Designing a minibinder against a TIGR04076 family protein

A mostly helical protein surface that mixes oily side chains with polar ones poses a chemical problem. A binder gains by covering the nonpolar patches, but any polar group it buries along the way gives up water and needs a new partner. Such is the site on this TIGR04076 family protein from Sporocytophaga, approached here with a 78-residue minibinder. All structures and binding effects below come from computation rather than measurement, and they may be mistaken.

Target sequence: METTQTYLKEIFATDQGAVYQCDKEGNFLLDFAGQTSAFKFPCFFALRKRINQIDLAKMISNPDTSSDIEIICPCGSNRVFVLNTMEIIQLKDLLNGAKVMMELNSILFERLYRVAV

Starting binder sequence: MTREEIEELFEEARRKYFSEFVAEILELMRIVAAKAKEQKEHAPVYLRKMQRLAELVPPEGIEEVGRIFAELIEAVNQ

The predicted pose of the binder on its target:
């Protein structure tokens, strides 16, 4: 049962999806390509690392369209991602943007909370 | 730092990330254009990849996309 929707904070969004943080369950929700997947924090960052390790220059340089597929089985999830080069770029954008926003939000919370107190 | 200064840092970081994403897409487009010139027998495949990459570029990158496409079309026509 997805009981956490009222506690979701949008971290970053693109035209292709969004990343939400669920404080109640202590996880991230990744909405990508019309599907939503839940990740514990370490598994979310492992997925981001895996996506960033893909050699996009090599993939885009290959004229064989039947080889334009990367299969990713993230930790802590039964969901398998079967992605072409463009979907990898879109997911990479979403995950990297989310990480930047998480880091900045952490800095802003620390600064604003300390000043306000 | 003031709240306003922190919020400005937030906006600058977001803008920098956005610029880095655009630069990555444009670099991939240049790689595809070079491959299309090198492997003309596969030009239709690379032109399709180029079109799909261009669809990912936000408005501030559209002028550079146009330059890359113009160069590719000229190179393919010799």
């Amino acid at each position: 049962m997805e009981t956490t929707q009222t506690y979701l904070k949008e971290i970053f969004a693109t035209d292709q999806g969004a990343v939400y943080q669920c404080d109640k369950e202590g996880n991230f929700l990744l909405d990508f390509a019309g599907q939503t997947s839940a990740f514990k924090f370490p598994c979310f960052f492992a997925l981001r690392k895996r996506i960033n390790q893909i050699d996009l220059a090599k993939m885009i340089s290959n004229p064989d369209t039947s080889s334009d597929i990367e299969i990713i089985c993230p930790c802590g999830s039964n969901r398998v991602f079967v992605l072409n080069t463009m979907e990898i770029i879109q997911l990479k954008d979403l995950l990297n943007g989310a990480k930047v926003m998480m880091e900045l939000n952490s800095i802003l919370f620390e600064r604003l909370y300390r000043v306000a107190v | 730092m003031t709240r306003e200064e922190i919020e400005e840092l937030f906006e600058e970081a977001r803008r920098k990330y956005f610029s880095e994403f655009v630069a990555e897409i444009l670099e991939l487009m240049r790689i595809v254009a070079a491959k299309a010139k090198e492997q003309k027998e596969h030009a239709p495949v690379y032109l399709r990849k180029m079109q799909r990459l261009a669809e990912l570029v936000p408005p501030e990158g559209i002028e550079e996309v146009g330059r890359i496409f113009a160069e590719l079309i000229e190179a393919v026509n010799q």

The binder presents two helices. The first runs from the target's Leu108, Leu104 and Met101, past Asp93 and Lys92, to Ile60 and Ser61. The second meets the target's loop at Pro63 and continues toward Met86 and Ile89. Every mutation is in the binder, and every mutant is built on and compared with the current lead, initially the starting design.

We begin with Arg14Gln + Arg52Tyr. The first helix's Arg14 rests against target Met101, and the second helix's Arg52 against target Met86. Predicted affinity stays about the same, so the lead stands. Gln14 only grazes Met101, while Tyr52 still covers Met86. Neither arginine was making a salt bridge to the target, which may be why their charges seem dispensable.

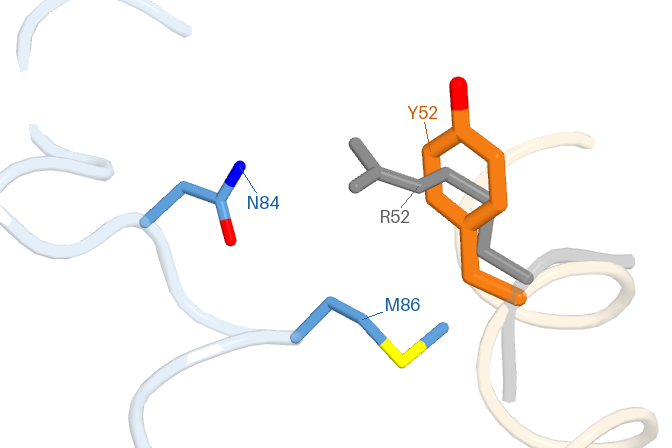
Arg52Tyr beside target Asn84 and Met86, with the old side chain gray, the new one orange and target residues blue. The close-ups each come from a single predicted structure, whose polar contacts are dashed; the text follows the consensus of the predictions, so the two can differ.

Next comes Tyr17Ser + Val32Tyr, both on the first helix. Tyr17 lies against target Asn96 and Gly97, hydrogen bonding to Asp93 and the nearby backbone, and Val32 touches target Ile60. This mutant is a worse predicted binder than the current lead. Tyr32 still meets Ile60, but Ser17 reaches only target Phe12. Serine is probably too short to maintain the hydrogen bonds, though the bulky Tyr32 could share the blame.

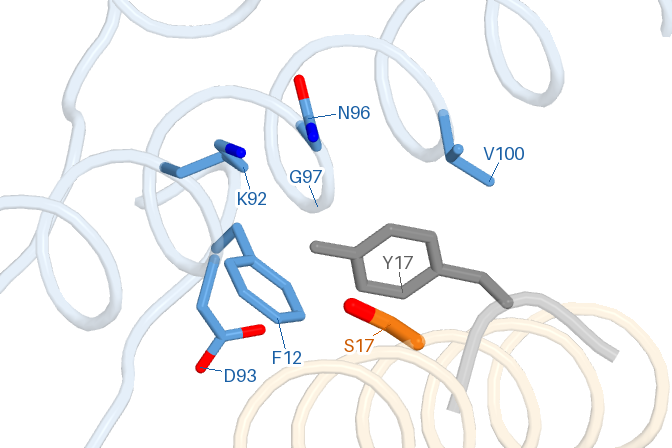
Tyr17Ser with target Phe12, Lys92, Asp93, Asn96, Gly97 and Val100.

Phe10Tyr adds a hydroxyl to a first-helix ring that sits among target Met101, Leu104 and Leu108. By prediction, this mutant may well bind more tightly than the current lead, and it takes over. Tyr10 keeps both leucines and trades Met101 for contact and a hydrogen bond with target Asn105. Tyrosine likely suits this spot because it covers an oily patch while satisfying a polar neighbor.

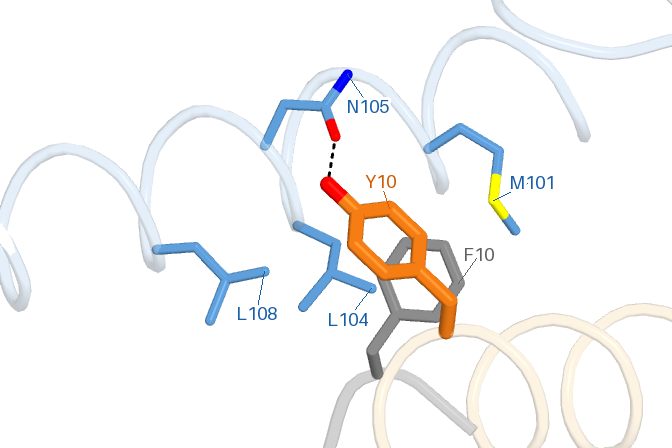
Phe10Tyr with target Met101, Leu104, Asn105 and Leu108.

Met1Arg + Arg52Ile changes the binder's first residue, which just brushes target Leu108, and the arginine lying on target Met86. In the model, the pair leaves affinity essentially unchanged, and it is not kept. Arg1 finds no lasting partner, and Ile52 stays on Met86. Arginine, tyrosine and isoleucine all make that contact, suggesting that position 52 needs little beyond some hydrocarbon surface.

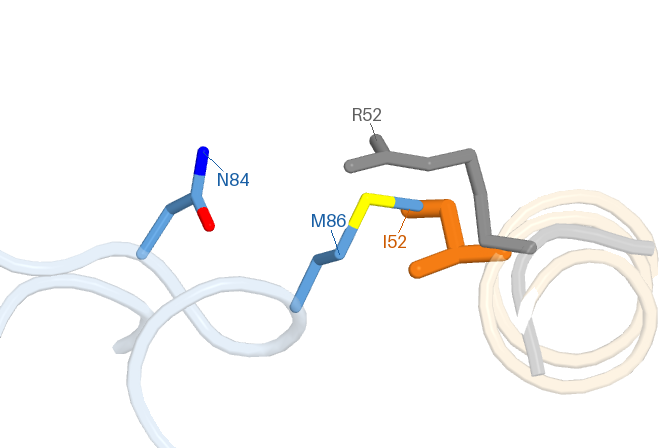
Arg52Ile beside target Asn84 and Met86.

In Tyr17His + Lys40Pro, the outgoing tyrosine touches target Phe12, Asp93, Asn96 and Gly97 and hydrogen bonds to Asp93, while Lys40, in a binder loop, has no regular target contact. The predicted outcome against the current lead is a gain, and both mutations carry forward. His17 reproduces the tyrosine's interactions, so the contacts do not explain the improvement. A smaller polar ring might fit better, or proline might stiffen the loop; the effects cannot be separated.

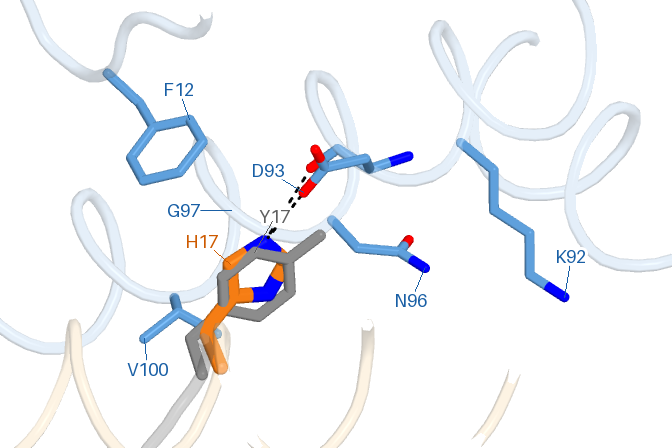
Tyr17His with target Phe12, Lys92, Asp93, Asn96, Gly97 and Val100.

Leu56Met alters a second-helix leucine that contacts target Ile89 and Gln90. Predicted affinity holds roughly level, and the lead is unchanged. Met56 retains both neighbors and also reaches target Met86. The extra contact brings no clear benefit, perhaps because methionine is more flexible and costs more to hold still.

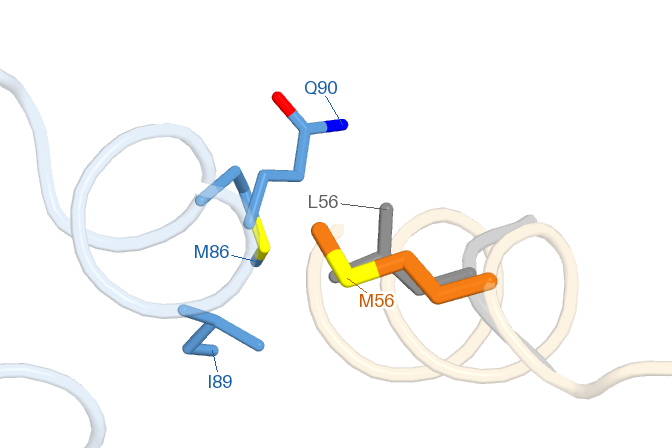
Leu56Met with target Met86, Ile89 and Gln90.

Tyr46Glu + Lys49Arg changes the second helix where it faces the target's loop. Tyr46 covers target Ser61 and Pro63 and hydrogen bonds to the Ser61 backbone; Lys49 lies along target Ile60 and bonds to the Asn62 backbone. The mutant is modelled as a weaker binder than the current lead. Arg49 bonds to the Ile60 backbone and forms a salt bridge with target Asp68, but Glu46 holds nothing steadily, and the binder's His42 and Val45 lose Pro63. Uncovering that proline plausibly outweighs the new charge pair.

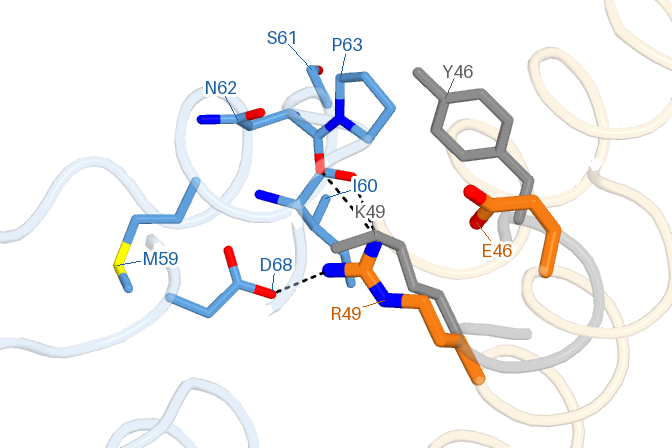
Tyr46Glu + Lys49Arg with target Met59, Ile60, Ser61, Asn62, Pro63 and Asp68.

Tyr46Phe + Leu56Met removes the hydroxyl from the ring on target Ser61 and Pro63 and replaces the leucine beside target Ile89 and Gln90. The prediction is that this mutant may well bind more tightly, making it the current lead. Phe46 keeps its packing without the hydrogen bond, and Met56 adds target Met86. The binder's Leu28 gains target Ile60, and Lys49 gains Met86 and a bond to the Ile60 backbone. Since Leu56Met alone was neutral, Phe46 is the likely cause, possibly helped by the methionine. The hydroxyl's bond may not have repaid the cost of leaving water.

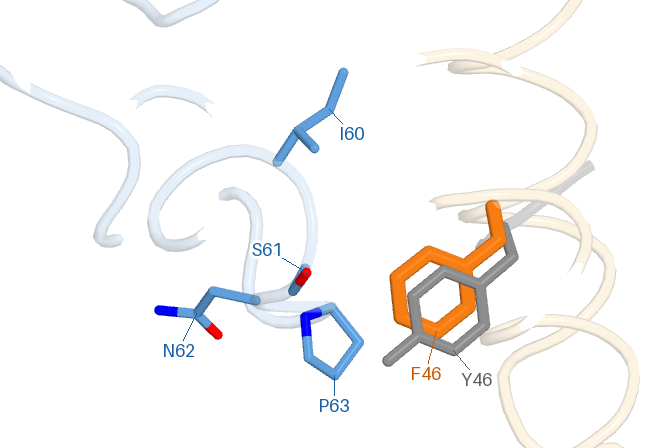
Tyr46Phe with target Ile60, Ser61, Asn62 and Pro63.

Now consider Leu28Ile + Lys49Leu. Leu28, on the first helix, nestles among target Leu56, Ile60 and Ile89, while Lys49 touches target Ile60 and Met86 and bonds to the backbones of Ile60 and Asn62. These mutations sharply lower predicted affinity. Ile28 loses target Leu56, Leu49 keeps only its Ile60 packing, and the binder's Leu53 slips off Ile60. Leucine has no amino group to offer backbone carbonyls, and isoleucine branches differently from leucine, so both changes could hurt.

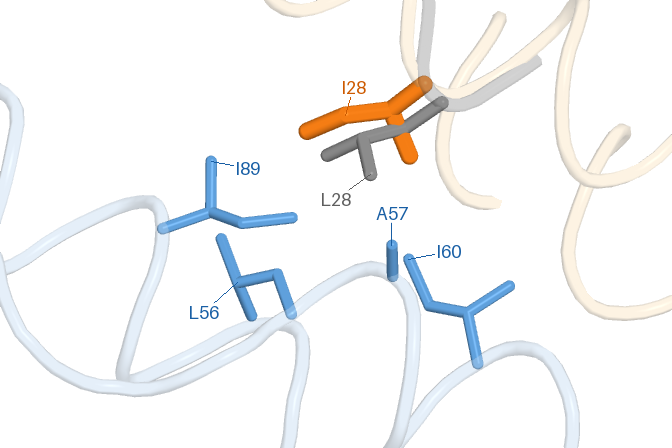
Leu28Ile with target Leu56, Ala57, Ile60 and Ile89.

His42Asn + Leu53Phe replaces a loop histidine touching target Pro63 and a second-helix leucine touching target Ile60 and Met86. Relative to the current lead, the computed result is a loss. Asn42 still meets Pro63, but Phe53 exchanges Met86 for target Ile89, and the binder's Lys49 also leaves Met86. The rigid ring may crowd a space suited to leucine, although its effect is not isolated.

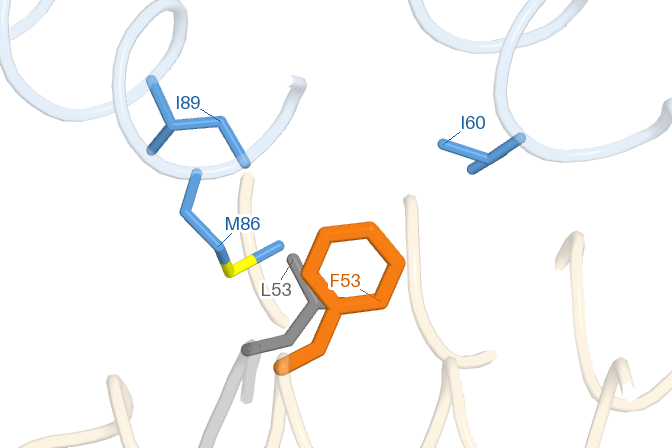
Leu53Phe with target Ile60, Met86 and Ile89.

Tyr10Gln + Phe46Arg exchanges two rings, one on target Leu104, Asn105 and Leu108, the other on target Ser61 and Pro63. Predicted affinity goes down. Gln10 touches target Met101 and Leu104 but loses Leu108 and Asn105, while Arg46 bonds to the Ser61 backbone without covering Pro63. Flexible polar chains appear to be poor substitutes for broad, flat surfaces at one or both positions.

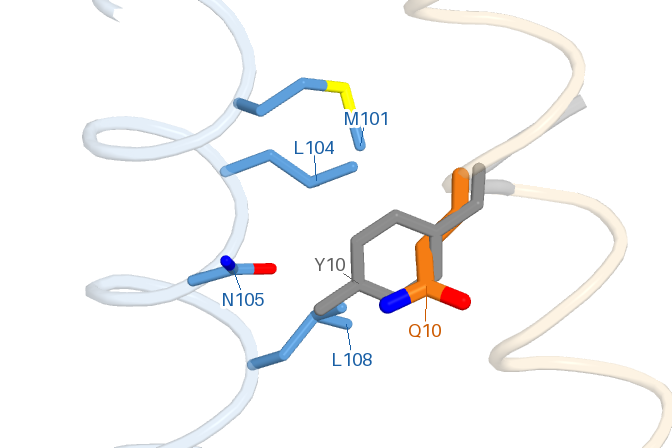
Tyr10Gln with target Met101, Leu104, Asn105 and Leu108.

Ile6Val + Lys49Arg trims a first-helix residue that only skims target Leu108 and replaces the lysine that spans target Ile60 and Met86 and bonds to the loop backbone. The mutant is expected to be a poorer binder than the current lead. Val6 remains marginal, and Arg49 preserves the backbone bonds but loses Met86. Arginine's broader tip may fit less neatly, though valine could also affect the binder's own helix.

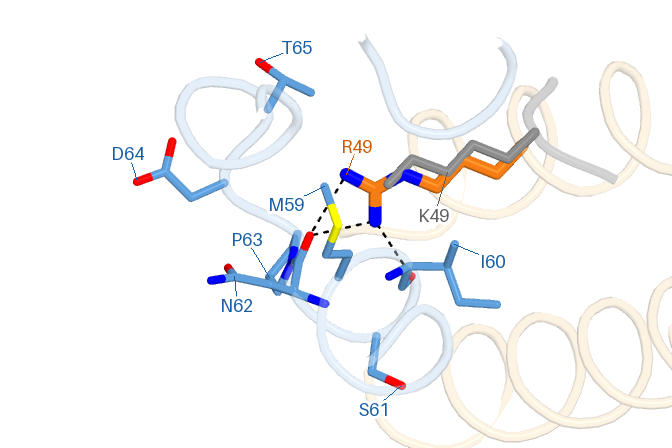
Lys49Arg with target Met59, Ile60, Ser61, Asn62, Pro63, Asp64 and Thr65.

Tyr10Phe + Phe46Tyr restores the starting residues at two positions, where the lead bonds to target Asn105 and covers target Ser61 and Pro63, respectively. According to the model, this mutant may well bind less tightly than the current lead. Phe10 loses the Asn105 bond. Tyr46 regains the Ser61 bond, but the binder's Leu28 loses target Ile60 and Lys49 loses target Met86. This agrees with the earlier results and suggests that a hydroxyl's value depends on its surroundings.

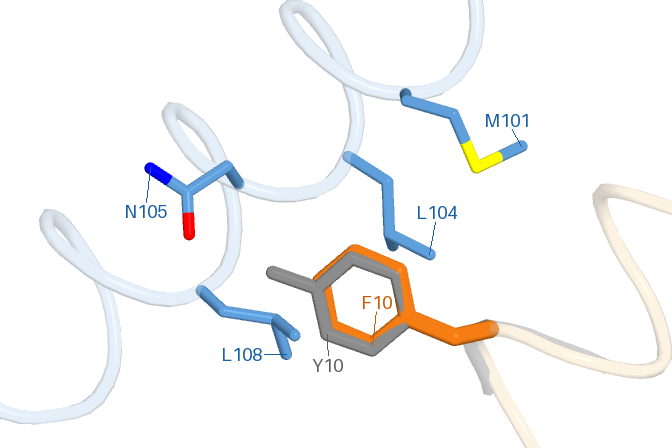
Tyr10Phe with target Met101, Leu104, Asn105 and Leu108.

Val32Leu enlarges a first-helix side chain resting on target Ile60. The change leaves predicted affinity about where it was, and valine stays. Leu32 touches the same isoleucine and nothing else shifts, so the added carbon seems to find little more to cover.

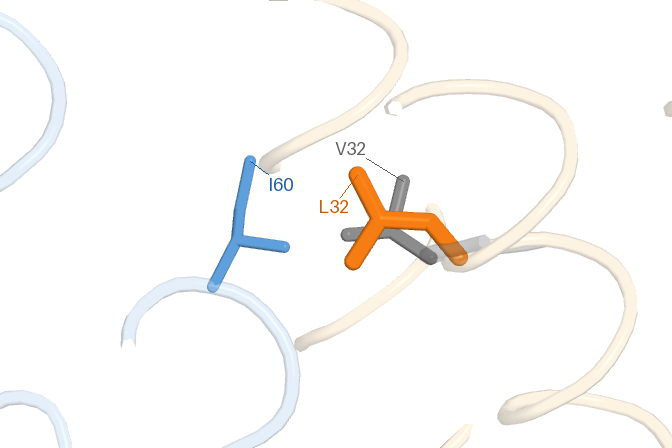
Val32Leu beside target Ile60.

Leu53Arg puts a charged residue in place of the leucine between target Ile60 and Met86. The predicted outcome is a loss against the current lead. Arg53 hydrogen bonds to target Thr85 but gives up both nonpolar contacts. The binder's Lys49 gains a salt bridge to target Asp68 while losing Met86 and its Ile60 backbone bond. The new polar interactions apparently cannot pay for the disrupted hydrophobic cluster.

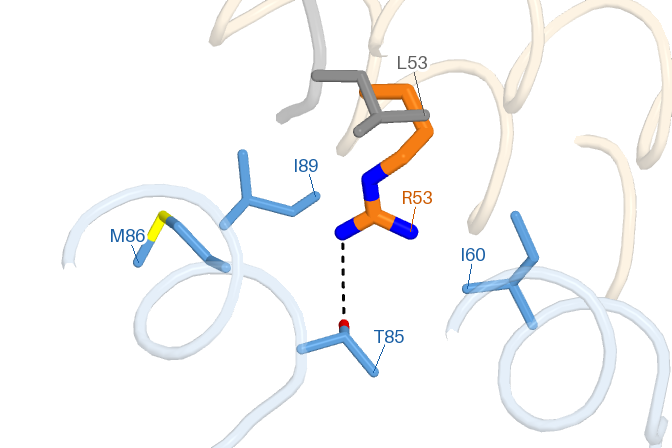
Leu53Arg with target Ile60, Thr85, Met86 and Ile89.

Glu24Asp + Lys35Glu alters two charged residues on the first helix. Glu24 lies against target Lys92 in a salt bridge, and Lys35 touches target Ser61. Computed affinity falls. Glu35 still meets Ser61, but Asp24 has no stable partner. Aspartate is one carbon shorter and probably cannot reach the lysine, although the charge reversal at position 35 may contribute.

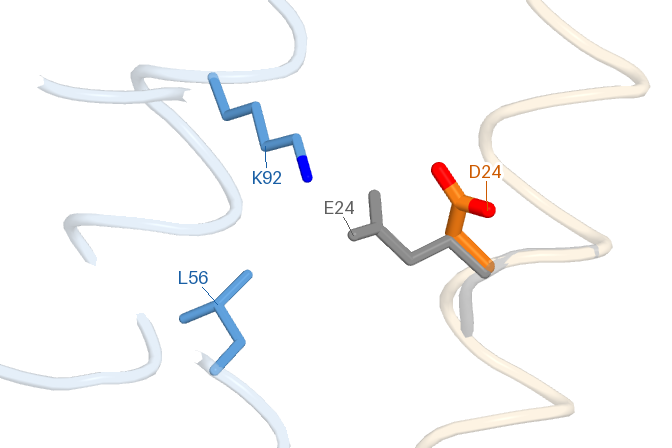
Glu24Asp with target Leu56 and Lys92.

Leu9Pro + Lys49Arg changes a first-helix leucine touching target Leu104, along with the lysine that contacts target Ile60, Asn62 and Met86. This mutant is a weaker predicted binder than the current lead. Pro9 still touches Leu104, but proline lacks the backbone hydrogen a helix needs and may distort it. Arg49 keeps the backbone bonds and pairs with target Asp68, yet again loses Met86. Either mutation could be responsible.

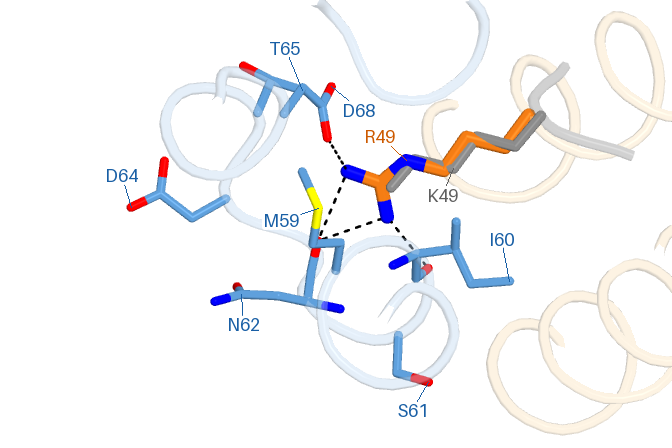
Lys49Arg with target Met59, Ile60, Ser61, Asn62, Asp64, Thr65 and Asp68.

The best design overall is therefore Phe10Tyr + Tyr17His + Lys40Pro + Tyr46Phe + Leu56Met. It is predicted to bind far better than the starting design, with a confidently modelled interface.

Final binder sequence: MTREEIEELYEEARRKHFSEFVAEILELMRIVAAKAKEQPEHAPVFLRKMQRLAEMVPPEGIEEVGRIFAELIEAVNQ

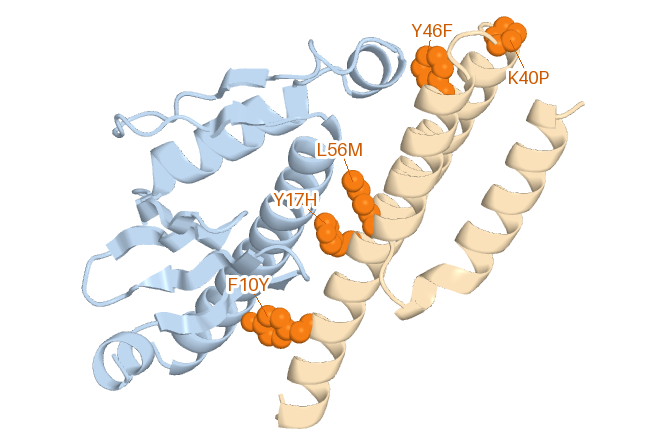
The final complex, with the target pale blue, the binder pale orange and side chains that differ from the start shown as orange spheres.

The predictions favor a binder whose rings match their local chemistry: tyrosine at position 10 to cover target Leu104 and Leu108 and bond to Asn105, histidine at 17 against target Asp93, and phenylalanine at 46 over target Pro63. Around target Ile60, they favor leucines at binder positions 28 and 53, with lysine at 49 to touch Met86 and reach the backbone. Glutamate at 24 supplies the length and charge to pair with target Lys92. Binder positions 14, 32, 52 and 56 appear more forgiving of the substitutions tried, and the contribution of the binder's Pro40 remains unresolved.

The changes to avoid are charged residues at binder positions 46 and 53, short side chains at 17 and 24, replacements for the lysine at 49, and proline within the first helix, bearing in mind that most were tested only in pairs. Across these predictions, a new hydrogen bond or salt bridge does not make up for lost nonpolar packing.